The target was a carboxymuconolactone decarboxylase family protein from Actinoplanes, possibly a single domain of it. Its site was a mostly helical surface, rich in arginine along one stretch and lined with small or nonpolar residues along another. All structures and outcomes here were computed, and none was measured in an assay.

Target sequence: MATERMPNPTALIPEAAAALTAIGQAVDAVGLDDRLLALIRRRTRDGCHARDCRRARDGCHARDGCHARDGCHAREGCHARDGCHARDGSFTEEERAALALTEAVIDPGPDPVPDQVWDRAAKHFDQRELAALLLTITITNALDHISSAIRSKS

Starting binder, a 67-residue minibinder: SKEEEAAKLIAKIERNEAKLEEAEERRRRRGDGGGGDDEDDDILEIEIIIDNINYLRQRLQLFLASP

The binder lay against the site with its second helix. Glu47, Asp51 and Asn52 of that helix faced the target's Arg41, Arg42 and Arg45, while the binder's Leu62 and short tail rested on the stretch from target Thr10 to Leu20. Each round applied substitutions to the best design so far, the incumbent, and was judged against it.

Round 1 tested Tyr55Trp, and predicted binding was weaker. Both rings lay against the target's Arg41, and the binder's Phe63 even gained packing and a backbone hydrogen bond with target Thr21. The contacts did not explain the loss, though the larger indole may have fitted less comfortably beside the arginine. The starting design remained the incumbent.

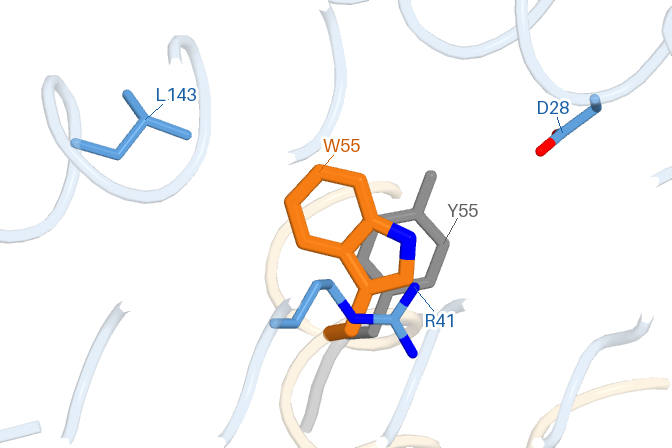
Close-up of Tyr55Trp near target Asp28, Arg41 and Leu143, with the old side chain in gray, the new one in orange and target residues in blue. Here and below, any dashes link polar atoms that lie close in one sampled model; the text counts only contacts that most of the models share.

In round 2, Glu47Ala left predicted binding about the same and was not kept. The glutamate had packed against target Arg42 and formed a salt bridge with it, whereas alanine retained only the packing. That bridge was apparently worth little, as is common when water competes for both charges.

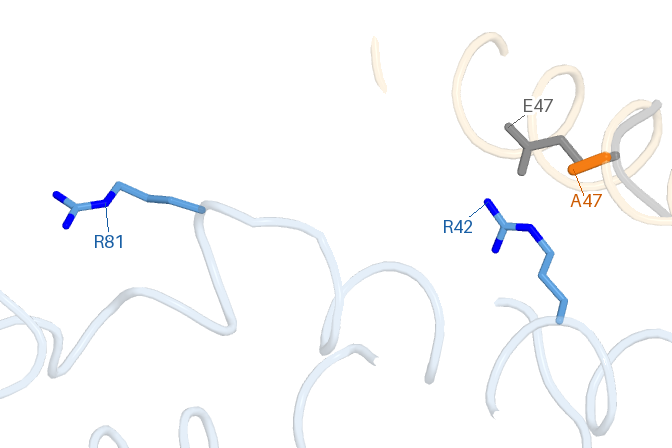
Glu47Ala, shown with the target's Arg42 and Arg81.

Leu44Gln+Leu62Tyr, in round 3, was expected to reduce affinity greatly. Gln44 stayed against target Phe91 and added a hydrogen bond to target Ser90. Leu62 had nestled among the target's Thr10, Ala17 and Leu20, but tyrosine reached only Thr10. The binder shifted, gaining some contacts but losing others, including its Asp51 salt bridge to target Arg41. The bulky ring may have dislodged the helix, although neither substitution was tested alone.

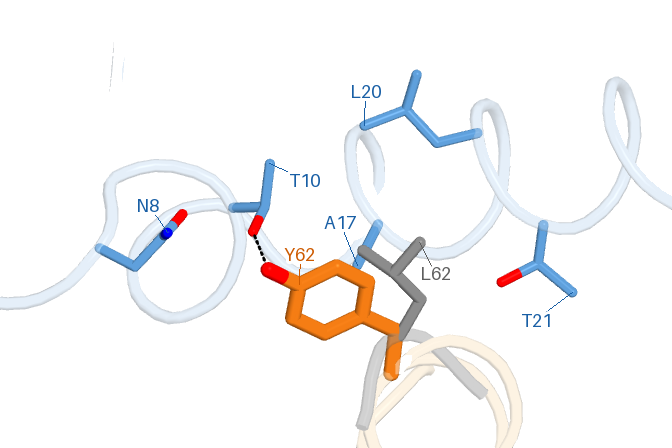
Leu62Tyr, shown with the target's Asn8, Thr10, Ala17, Leu20 and Thr21.

Round 4 tested Tyr55His, and predicted binding was stronger. Histidine packed against target Arg41 just as tyrosine had, so no new contact accounted for the gain. The order of histidine, then tyrosine, then tryptophan suggested that a compact ring suited this spot. The His55 design became the incumbent.

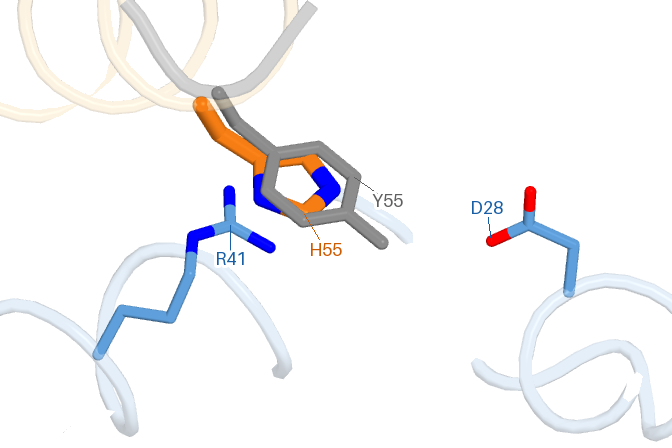
Tyr55His, shown with the target's Asp28 and Arg41.

Round 5 combined Glu47Tyr+Arg59Gln and was computed to be highly unfavorable. Tyr47 still leaned on target Arg42, without the salt bridge. The binder's Arg59 had lain across target Gly24 and paired with target Asp28, but the shorter, neutral glutamine only grazed Thr21 and Gly24. Since the bridge at position 47 had been dispensable in round 2, losing Arg59 was the likelier cause, though the tyrosine could have contributed.

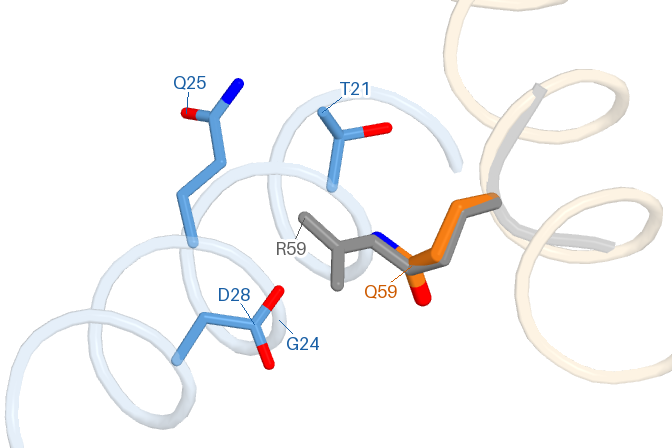
Arg59Gln, shown with the target's Thr21, Gly24, Gln25 and Asp28.

Ile48Val, in round 6, made no real difference to predicted affinity, and isoleucine stayed. Valine preserved the packing against target Arg35 and Leu39 and also touched target Ala38. Either branched nonpolar side chain seemed able to cover this patch.

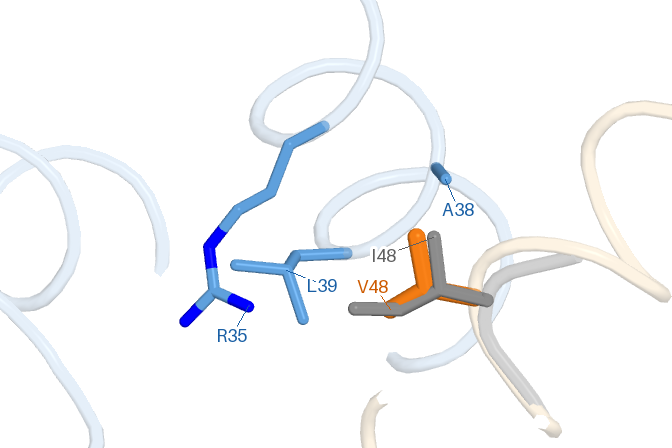
Ile48Val, shown with the target's Arg35, Ala38 and Leu39.

In round 7, Ser66Tyr was predicted to diminish binding sharply. The serine in the binder's tail had sat against the target's Ala17 and Ala18. Tyrosine kept Ala18, left Ala17 and took up target Pro14, which the binder's Pro67 no longer touched. The large ring probably prevented the tail from lying close to the target helix.

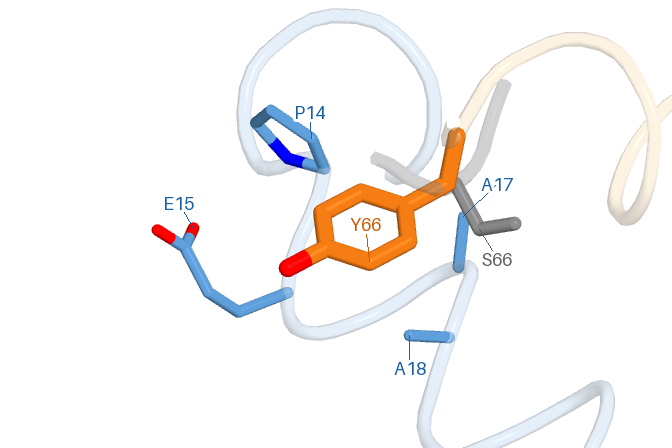
Ser66Tyr, shown with the target's Pro14, Glu15, Ala17 and Ala18.

Round 8 tested Asp37Gly+Arg59Tyr+Ser66Asp, which was far inferior by the score. The binder could not be placed reliably, so its new contacts were unknown. The substitutions removed the side chains that had formed salt bridges with target Arg87 and Asp28, and put a charge where serine had met the target's alanines. Glycine also tends to loosen helices. Any of these could have mattered.

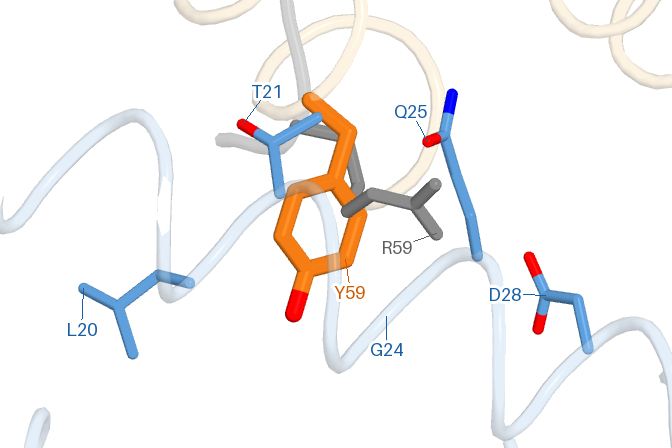
Arg59Tyr, shown with the target's Leu20, Thr21, Gly24, Gln25 and Asp28.

With Asp37Ala+Arg59Leu+Leu62Phe in round 9, predicted binding was weaker. Ala37 gave up the salt bridge to target Arg87. Leu59 packed against target Thr21 but could not pair with target Asp28, which instead formed a hydrogen bond with the binder's His55. Phe62 left Ala17 and spread over the target's Thr10, Leu20, Thr21 and Leu143. The broader nonpolar contact may not have repaid the lost charge pairs, or the ring may itself have been awkward.

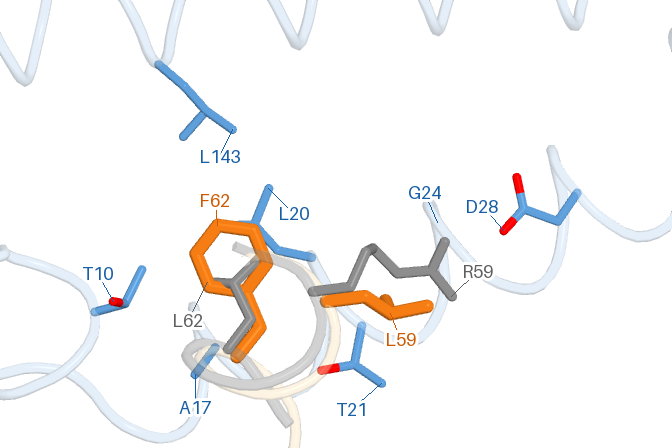
Leu62Phe and Arg59Leu, shown with the target's Thr10, Ala17, Leu20, Thr21, Gly24, Asp28 and Leu143.

Glu47Thr+Ile48Met+Arg59Gln, in round 10, was expected to reduce affinity severely. Thr47 kept only the packing against target Arg42, and Met48 covered the target's Arg35, Ala38 and Leu39. Gln59 again lost Asp28 and merely brushed Gly24. The binder's Asp51 also lost its salt bridge to target Arg41, which hydrogen-bonded to binder His55. Every design lacking Arg59 had fared worse, which implicated that residue without isolating it.

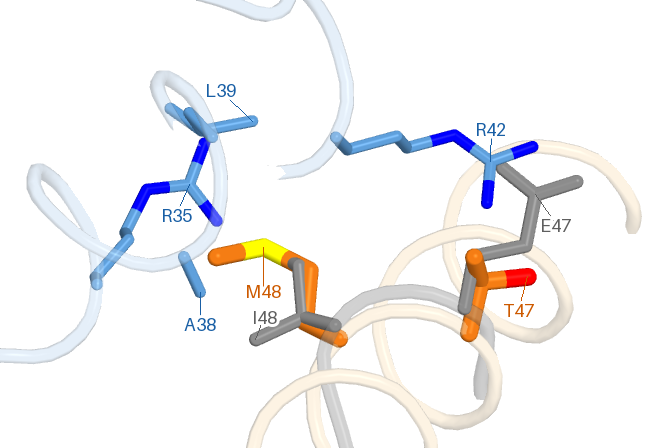
Ile48Met and Glu47Thr, shown with the target's Arg35, Ala38, Leu39 and Arg42.

Round 11 tested Asp37Leu+Asp40Gly+Asn52Asp and was computed to be unfavorable. Asp52 turned the asparagine's hydrogen bond with target Arg41 into a salt bridge. However, the binder's Asp37 and Asp40 had both paired with Arg87 in a target loop, and neither replacement held it. Leaving that arginine without its partners plausibly outweighed any benefit at position 52.

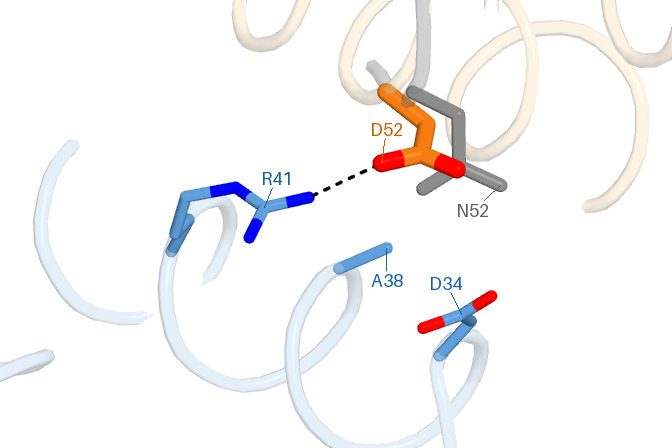
Asn52Asp, shown with the target's Asp34, Ala38 and Arg41.

In round 12, Leu44Asn+Leu62Asn+Phe63Tyr was predicted to diminish binding greatly, and no dependable binding geometry emerged. The leucines had covered target Phe91 and the patch around target Leu20, while Phe63 had only skimmed target Thr21. Short, polar asparagines probably served poorly on those nonpolar surfaces, though the effects could not be separated.

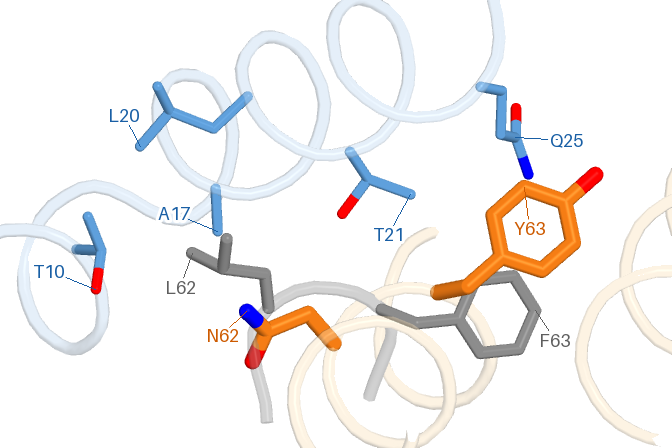
Leu62Asn and Phe63Tyr, shown with the target's Thr10, Ala17, Leu20, Thr21 and Gln25.

Asp51Glu+Ala65Leu, in round 13, was expected to enhance affinity. The longer glutamate kept the salt bridges to target Arg41 and Arg45 and extended its packing to Arg45. Ala65 had hardly reached the target, whereas leucine settled against its Thr10 and Ala11. The binder's Ser66 traded packing on target Ala17 for a hydrogen bond to the backbone of Ala18. Added reach at either position could have supplied the gain, and both substitutions entered the incumbent.

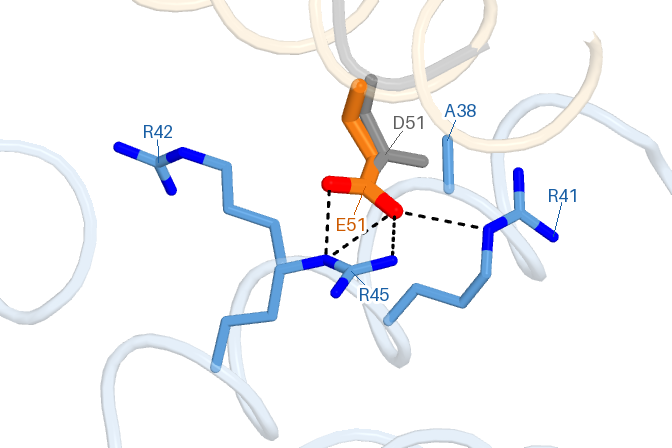
Asp51Glu, shown with the target's Ala38, Arg41, Arg42 and Arg45.

Round 14 tested Asp38Ala+Glu45Asp, and predicted binding was essentially unchanged. Binder position 38 made no lasting contact with either side chain. Asp45 formed a salt bridge with target Arg35 that glutamate had lacked, but the extra charge pair brought no evident benefit. The incumbent stood.

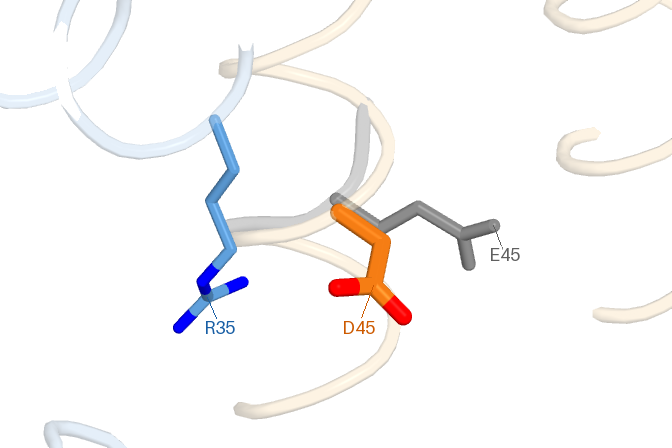
Glu45Asp, shown with the target's Arg35.

In round 15, Asp38Ala+Asn52Ile+Leu62Ile was predicted to boost binding. The binder's Ala38 again stayed clear of the target. Ile52 exchanged a hydrogen bond to target Arg41 for packing against the target's own Ala38. Ile62 released target Thr10, which binder Leu65 already covered, and held Ala17 and Leu20. The binder's Ser66 returned to Ala17 and lost its hydrogen bond. A better nonpolar fit was a plausible explanation, though neither isoleucine was tested alone. All three substitutions were carried forward.

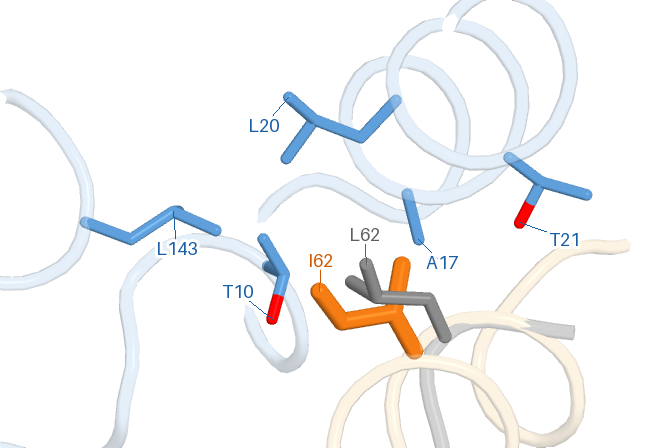
Leu62Ile, shown with the target's Thr10, Ala17, Leu20, Thr21 and Leu143.

Glu5Gln+Ile48Val, in round 16, was about level by the score and was not adopted. Gln5, in the binder's first helix, hydrogen-bonded to target Gln25, which glutamate had scarcely touched. Val48 matched isoleucine's contacts with target Arg35 and Leu39. The binder's Asp41 and His55 gained hydrogen bonds while its Glu51 lost the salt bridge to target Arg41, so these changes may have offset one another.

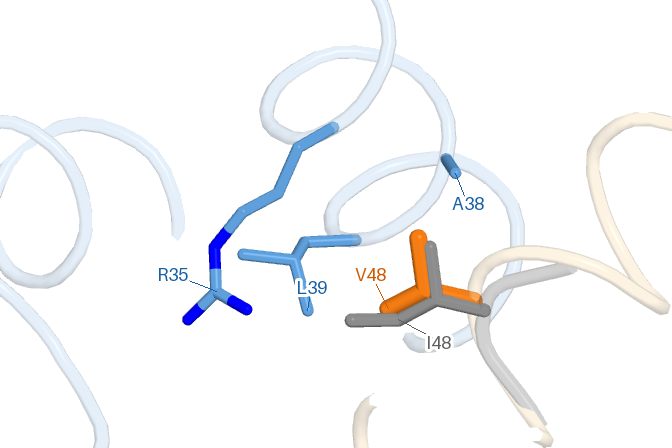
Ile48Val, shown with the target's Arg35, Ala38 and Leu39.

The best design overall came from round 15 and carried Asp38Ala+Asp51Glu+Asn52Ile+Tyr55His+Leu62Ile+Ala65Leu. Its predicted binding was far stronger than that of the starting binder, and its interface was modelled with confidence.

Final sequence: SKEEEAAKLIAKIERNEAKLEEAEERRRRRGDGGGGDAEDDDILEIEIIIEIINHLRQRLQIFLLSP

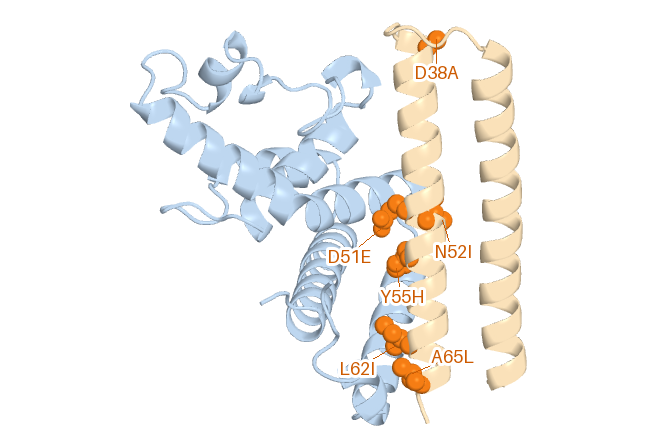
The whole final complex, with the target in pale blue, the binder in pale orange and the side chains that differ from the start as orange spheres.

The predictions favored a helix with charged residues at particular points and closely fitting nonpolar residues between them. The charges were Glu51 facing target Arg41 and Arg45, Arg59 facing target Asp28, and an acidic residue such as Asp40 near target Arg87, although each was tested only alongside other substitutions. Salt bridges from binder positions 45 and 47 appeared optional.

For packing, the predictions favored leucine at binder position 44 against target Phe91, isoleucine or valine at 48 against Arg35 and Leu39, and isoleucine at 52 against Ala38. Toward the tail, they favored isoleucine at 62 against target Ala17 and Leu20, and leucine at 65 against Thr10 and Ala11. The clearest single-substitution evidence supported a compact histidine at 55 and a small serine at 66, with tryptophan at 55 and tyrosine at 66 to be avoided. Combinations that removed Arg59, removed Asp37, or placed an aromatic or polar side chain at 62 all had weaker predicted binding.